Scientist: The target is an MPN domain-containing protein from Pontiella, and the binder is an 84-residue minibinder.

Target sequence: MVLRLETELMVRESEIDGTLITSPEHVENCLGELKSAAQECFCLLAINAKQRLIEKHIVSLGTLTSALVHPREVFRCLLMCSAASVILVHNHPSGDPAPSAEDIKITRQLVSAGEIMGIKVLDHVILGETALSLREAGLVKF

Starting binder: SNEEAREIVQEVFRRAGRRLRELPPEEYERAEDPEKIVEDVVEDLARESRNRSRRRRIRKYRKGIQRLFNDGEPPEDWEDLEDD

Backbone model:
């Protein structure tokens, strides 16, 4: 059920397929609406080999204290759209883009798993008042 | 070897993705249970292999592939997994 709702949202968003994604600014342009969301959302930008957006997925919707990311749901979504790579994105409704320890942990898990599965995790961008790239900040090795 | 494991794992997920995308309408319920699709791919890949050692390795990796997919937790060493 949750995945079906997310699929319906992605169909609405698919009209921006093919957008070139090369920087955190491009991520912010693709998912700026998350900055104003009242709850934490975890999203995937599924990307082809030419760094173009092919799909956006909302994987998790929750309260500020319970937004958990399940690798099974992440990889199911990415396999279904034939992604070559992915950018992870989530918002902090507080406005502070600094990552939690939990954010770092799940990022490392997905990077490690994605490398073995053949779907490279390129970055994780946290949207607060500003966008923070974990790759550019050197907080996780991608 | 762990290099061979990586190649097998990536082939499993390439095939699983293809099956997910090409499911006929009457099988949409399987698309909501991708674990079964992954399991089926592992077994099909093993049966296709003409090499007995390779078949055994593919089946040996089954639990590691499930942990990787479900929990994002690959084995530290694929060769330390128990035979199926």

Where do they meet?

Colleague: At a mostly helical site formed by two target stretches, Pro71 to Ser82 and Gln109 to Gly118. The target's Phe75, Leu79, Met80, Ile116 and Met117 offer hydrophobic surface, while Arg72 and Arg76 bring positive charge. All structures and binding effects here are computed, not measured.

Scientist: With the starting binder as the parent sequence, what do F13M, G72A and P74V do?

Colleague: They are predicted to strengthen binding. In a binder loop, Ala72 rests against the target's Pro71 and Gln109, which glycine only grazes, and Val74 covers target Ser112 and Ala113 as well as proline's partner, Ile116. In helix 1, Met13 keeps phenylalanine's contacts with target Leu79 and Met117. Binder Asn70 gains a backbone hydrogen bond to target Arg72, while binder Asp71 loses one to Gln109. Fuller loop packing plausibly helps, though no mutation is isolated. This becomes the parent sequence.

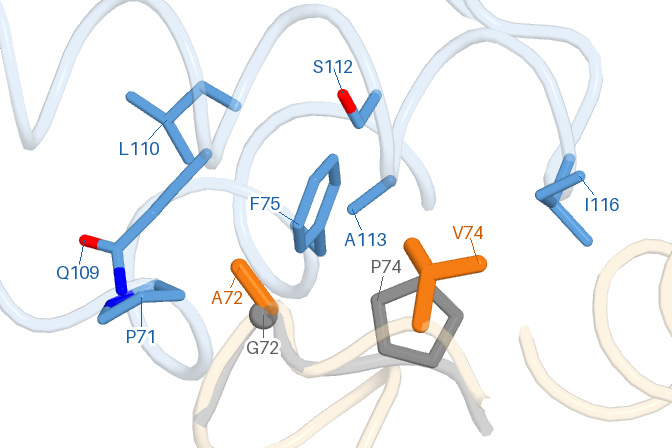
G72A and P74V near target Pro71, Gln109 and Ile116, with old side chains gray, new ones orange and target residues blue. Throughout, dashed lines are the polar contacts of just the one model drawn; the text goes by what most predictions agree on, which may be fewer bonds.

Scientist: What about M13F, L23M and A72G?

Colleague: That mutant ranks lower, so the parent sequence stays. Binder Phe13 reaches the same residues as methionine, and loop position 23 has no lasting contact either way. Binder Gly72 loosens the contact with target Pro71 and Gln109, and the backbone hydrogen bonds revert, suggesting that alanine's methyl group helps seat the loop.

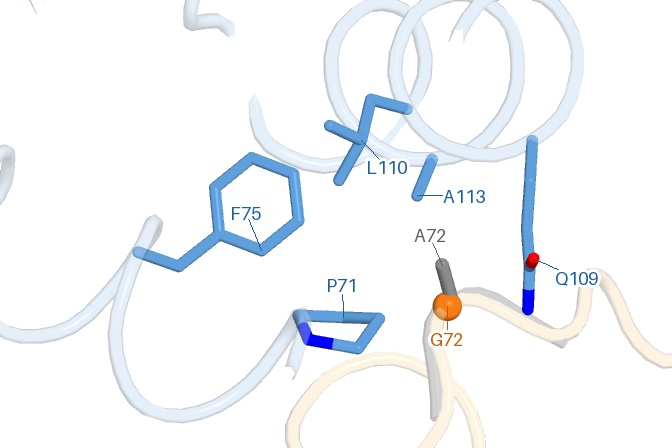
A72G beside target Pro71, Gln109 and Ala113.

Scientist: And V9S, Y28D and F69M?

Colleague: These are predicted to weaken binding and are dropped. In binder helix 4, Phe69 lies against target Arg72, Phe75, Arg76 and Leu79; methionine keeps only the backbone hydrogen bond to Arg72. Binder Ser9 gives up most of valine's contact with target Ile116 and Met117, and Asp28 loses tyrosine's faint touch on target Arg76. Lost hydrophobic packing is the likely cost.

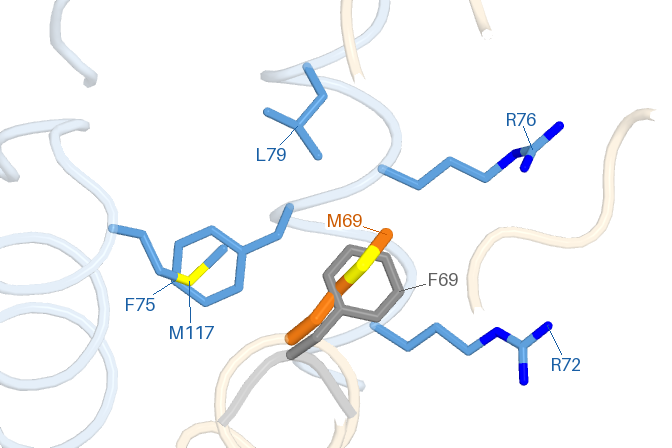
F69M among target Arg72, Phe75, Arg76 and Leu79.

Scientist: How do A31W, D33W and F69W fare?

Colleague: They rank lower than the parent sequence. Neither new tryptophan in binder helix 3 settles on the target, and Asp33's salt bridge to target Arg72 disappears. Binder Trp69 loses target Phe75 and the backbone bond to Arg72, so the larger ring may fit less well.

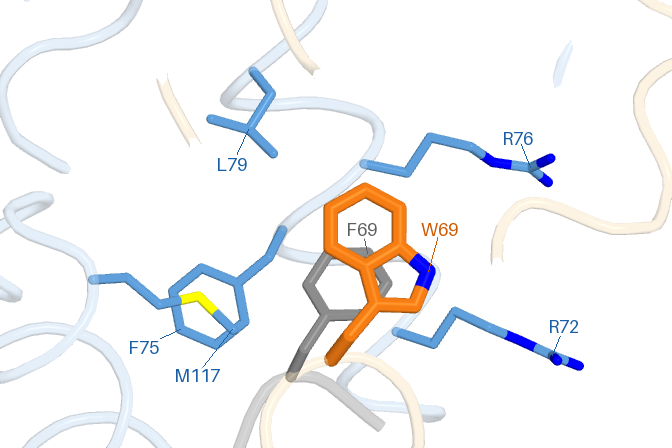
F69W with target Arg72, Phe75 and Leu79.

Scientist: What happens with L20Y, L68P and D71E?

Colleague: They are predicted to be strongly deleterious, and the binder cannot be placed reliably. In the parent sequence, Leu20 meets target Met80, Leu68 covers target Ala113, Ile116 and Met117, and Asp71 is peripheral. Proline lacks a backbone amide hydrogen, so it could disrupt helix 4 as well as remove leucine's packing.

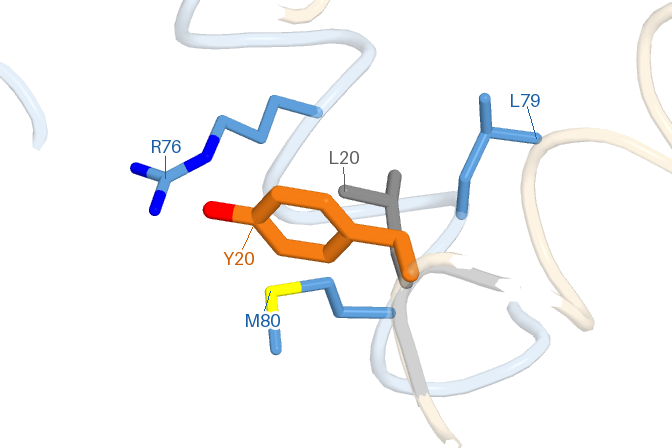
L20Y overlaid on the parent's pose, near target Arg76, Leu79 and Met80.

Scientist: And A16V, Y28S and P34Q?

Colleague: This mutant ranks higher. In binder helix 3, Gln34 keeps proline's contacts with target Arg72 and Arg76 and adds a hydrogen bond to Arg72, a natural partner for an amide. Binder Val16 and Ser28 only skim the surface. Binder Arg21 gains a bond to the target's Met80 backbone, although Phe69 loses its backbone bond and Val9 its contact with target Met117. The new polar contacts may outweigh those losses. All three mutations join the parent sequence.

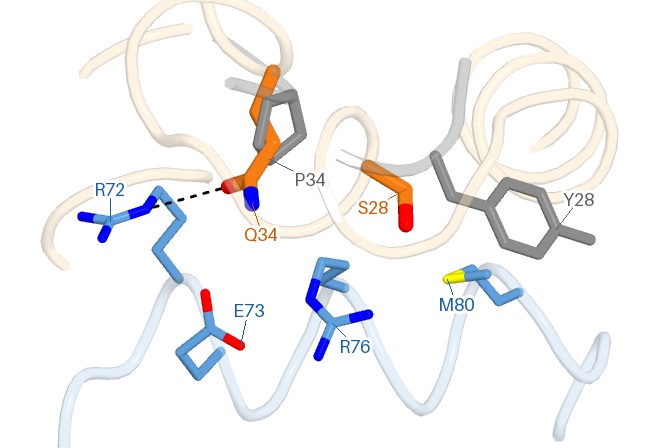
P34Q and Y28S near target Arg72, Arg76 and Met80.

Scientist: What do R6K, G17W and Q34R do?

Colleague: They are predicted to weaken binding greatly, leaving no dependable arrangement to inspect. The parent's Arg6 is marginal, but its Gly17, in helix 1, lies just off target Leu79 and Met80, where tryptophan may crowd the interface. Arginine at binder position 34 would also put positive charge beside target Arg72 and Arg76.

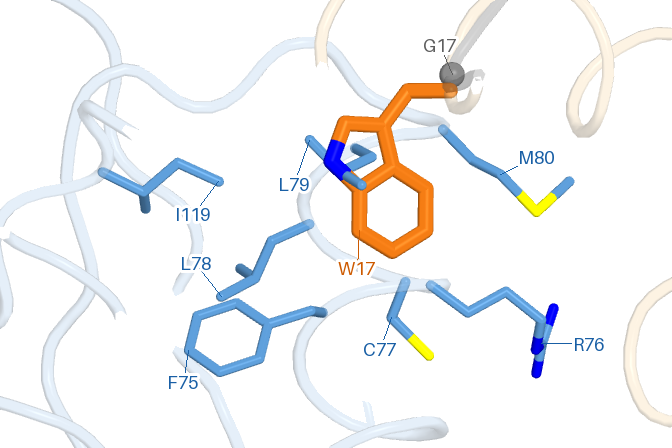
G17W overlaid on the parent's pose, near target Arg76, Leu79 and Met80.

Scientist: How about G17A, F69K and D71M?

Colleague: The mutant ranks far lower, and its placement is uncertain. Binder Gly17 and Asp71 make only light contact beforehand, so suspicion falls on Lys69, which replaces a well-packed ring with a positive charge near the target's arginines. The other mutations may contribute too.

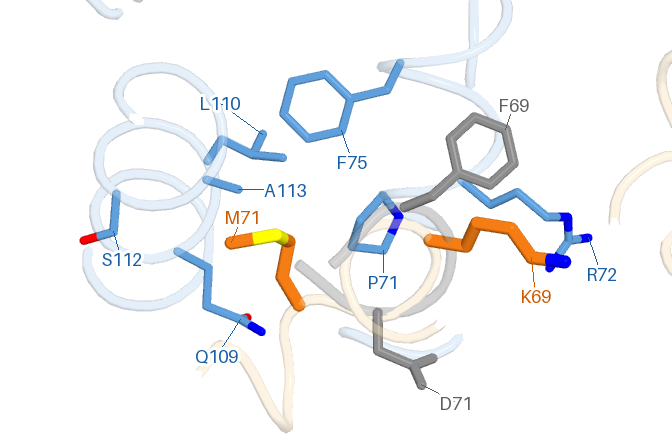
F69K and D71M overlaid on the parent's pose, near target Pro71, Arg72, Phe75 and Gln109.

Scientist: And G17S, Q34S and F69Y?

Colleague: Together they are predicted to be neutral. Binder Ser17 hydrogen-bonds to target Ser82 and the Leu79 backbone. Binder Tyr69 keeps most of phenylalanine's contacts and regains the backbone bond to target Arg72, which also forms a salt bridge with binder Glu35. However, Ser34 lacks glutamine's hydrogen bond, and binder Arg21 loses its bond to target Met80. Gains and losses seem to cancel, and the parent sequence is retained.

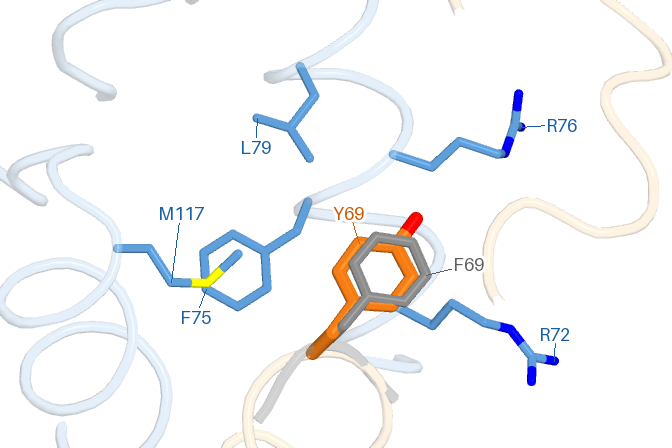
F69Y beside target Arg72, Phe75 and Leu79.

Scientist: What comes of Q10S, R21I and Q34F?

Colleague: Predicted binding is much weaker, with no trustworthy complex. Each replaced binder residue hydrogen-bonds to the target: Gln10 to the Ile116 backbone, Arg21 to Ser82 and the backbones of Leu79 and Met80, and Gln34 to Arg72. Serine is probably too short to substitute, and the other two side chains cannot form such bonds.

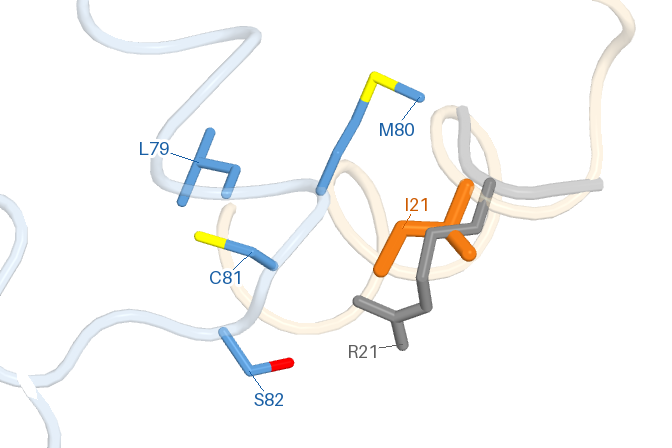
R21I overlaid on the parent's pose, near target Leu79, Met80 and Ser82.

Scientist: What about R21L, S28T and L68Q?

Colleague: These rank far lower, and the new contacts are unresolved. Leucine cannot supply binder Arg21's hydrogen bonds, while Gln68 would bring a polar amide onto the target's hydrophobic Ile116 and Met117. Either seems costlier than the small change at the binder's lightly engaged Ser28.

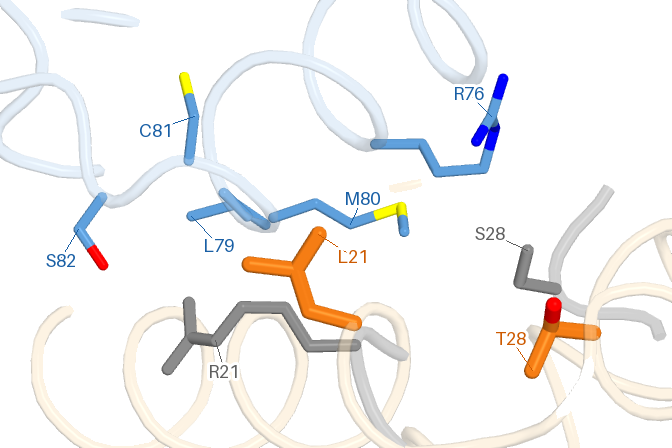
R21L and S28T overlaid on the parent's pose, near target Arg76, Met80 and Ser82.

Scientist: And G17Y, N70E and A72L?

Colleague: The combination is predicted to be highly deleterious, without a reliable binding geometry. Tyrosine and leucine may be too bulky where the binder's Gly17 and Ala72 approach the target. Binder Asn70 bonds to target Arg72 through its backbone, so that contact says little about glutamate's effect.

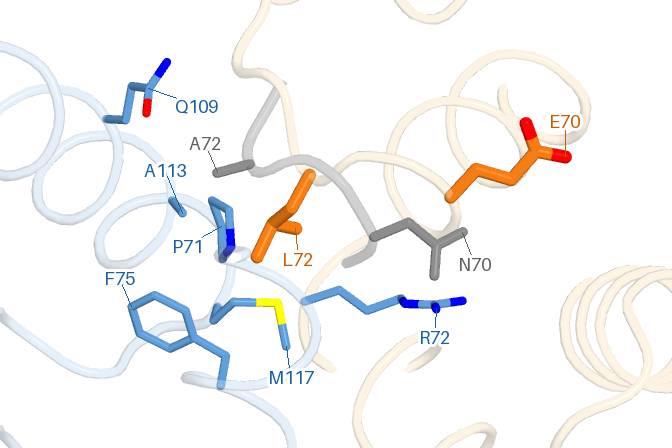
A72L and N70E near target Pro71, Arg72 and Gln109.

Scientist: How do R21V, S28W and A31Q compare?

Colleague: They rank far below the parent sequence. Binder Val21 still meets target Met80 but makes none of arginine's hydrogen bonds. Binder Trp28 leans on target Arg76, yet positions 31 and 34 let go of target Arg72, and binder Phe69 loses target Phe75. The tryptophan's new contact apparently cannot repay these losses.

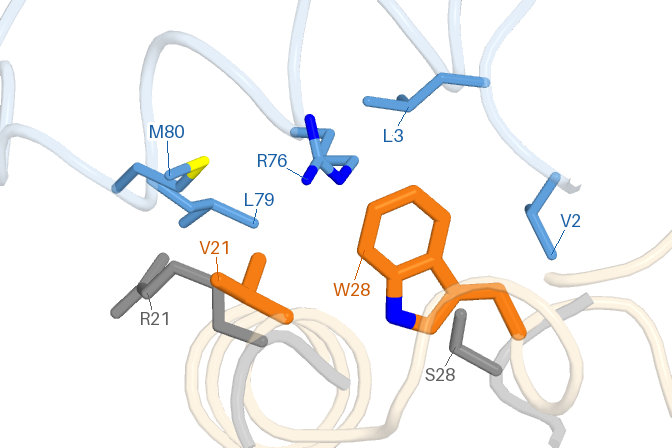
R21V and S28W near target Arg76, Leu79 and Met80, with the old binder overlaid on the new pose.

Scientist: What do G17K, Q34W and A72S give?

Colleague: A large predicted weakening, with the binder's position undetermined. Lys17 may be too long for glycine's spot, Trp34 removes the amide that bonds to target Arg72, and binder Ser72 adds polarity against target Pro71. Their shares cannot be separated.

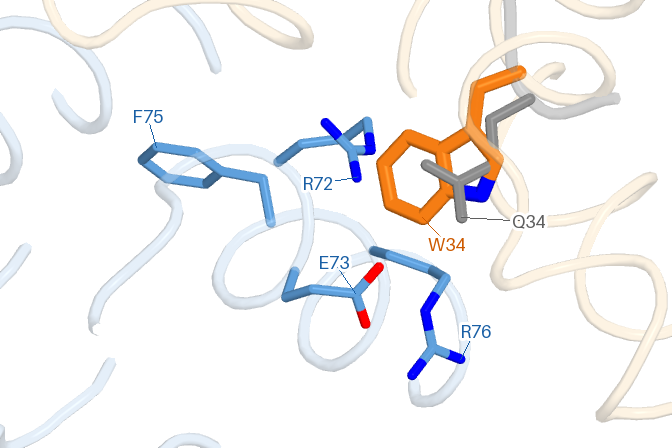
Q34W overlaid on the parent's pose, near target Arg72, Glu73 and Arg76.

Scientist: And Q10T, S28D and V74I?

Colleague: This mutant ranks lower, even though binder Asp28 forms a salt bridge with target Arg76 and Ile74 keeps valine's partners. Binder Thr10 loses glutamine's hydrogen bond to the target's Ile116 backbone and only brushes Met117 and Gly118. Its shorter reach is the most visible explanation.

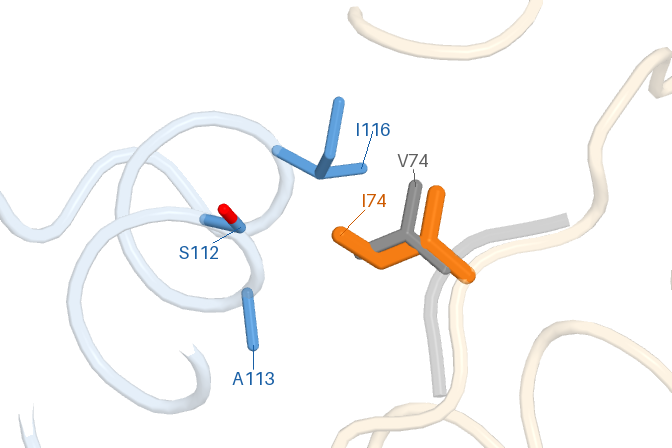
V74I against target Ser112, Ala113 and Ile116.

Scientist: What about Q10F, L20F and L68F?

Colleague: They are predicted to weaken binding sharply, and no credible complex emerges. Binder Phe10 cannot make glutamine's hydrogen bond. Rigid rings may also fit poorly where the binder's leucines sit, Leu20 against target Arg76 and Met80, and Leu68 against target Ala113, Ile116 and Met117.

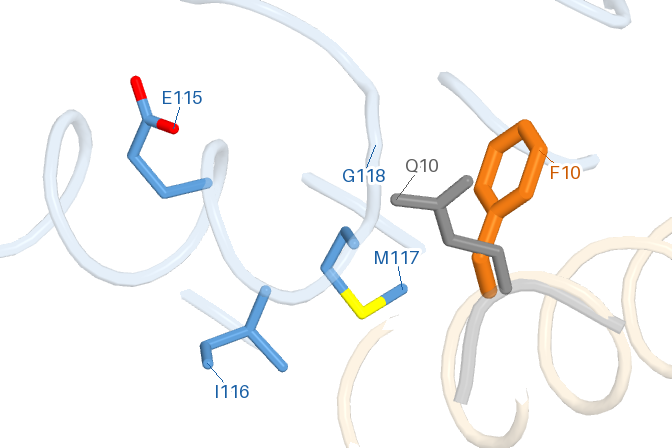
Q10F overlaid on the parent's pose, near target Ile116, Met117 and Gly118.

Scientist: And A31S, Q34P and A72G?

Colleague: These are predicted to be deleterious. Binder Ser31 and Pro34 both lose contact with target Arg72, and binder Gly72 again only grazes target Pro71 and Gln109. Binder Phe69 regains its backbone bond as Asn70 loses its own. A looser hold by helix 3 and the loop probably accounts for the drop.

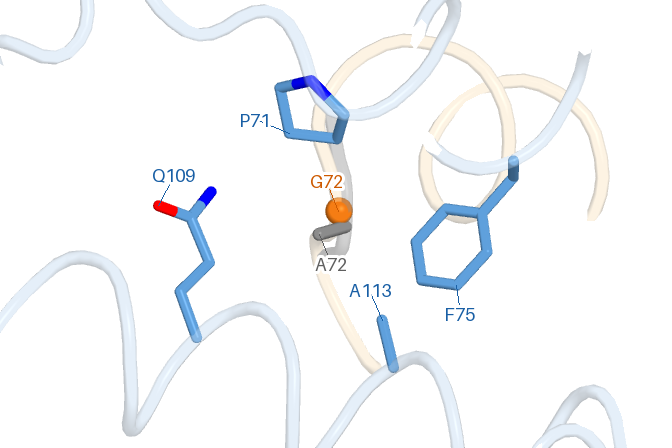
A72G near target Pro71, Phe75 and Gln109.

Scientist: Which design ranks highest overall?

Colleague: The one carrying F13M, A16V, Y28S, P34Q, G72A and P74V. It ranks far above the start, and its interface is predicted with confidence.

Final binder: SNEEAREIVQEVMRRVGRRLRELPPEESERAEDQEKIVEDVVEDLARESRNRSRRRRIRKYRKGIQRLFNDAEVPEDWEDLEDD

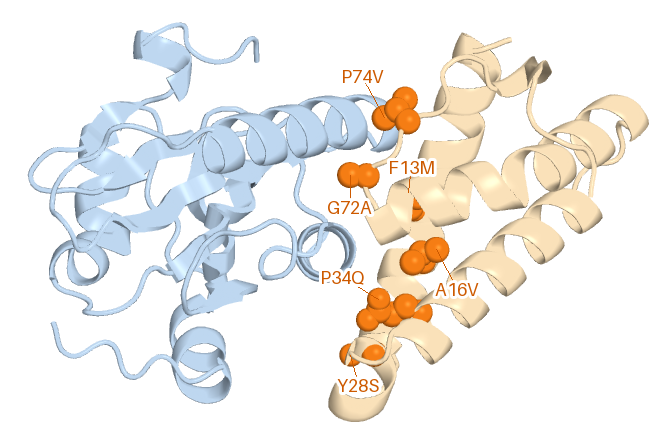
The final complex, with the target pale blue, the binder pale orange and side chains that differ from the start as orange spheres.

Scientist: So what does this target want from a binder?

Colleague: The mutations come in groups, so single-position preferences are inferences. The predictions favor a hydrophobic center, with binder Val9, Met13, Leu68 and Val74 around target Ile116 and Met117, and binder Leu20 on target Met80. Binder position 69 suits phenylalanine, with tyrosine apparently tolerated. Small alanines at binder positions 31 and 72 fit against target Arg72 and Pro71, respectively.

Around that center, they favor long hydrogen-bonding side chains: binder Gln10 and Arg21 reaching the target's backbone, and Gln34 reaching target Arg72, although serine there appears in a neutral mutant. They disfavor bulk at binder position 17, proline or a polar residue at 68, positive charge facing the target's arginines, and trading those hydrogen-bonding side chains for hydrophobic ones.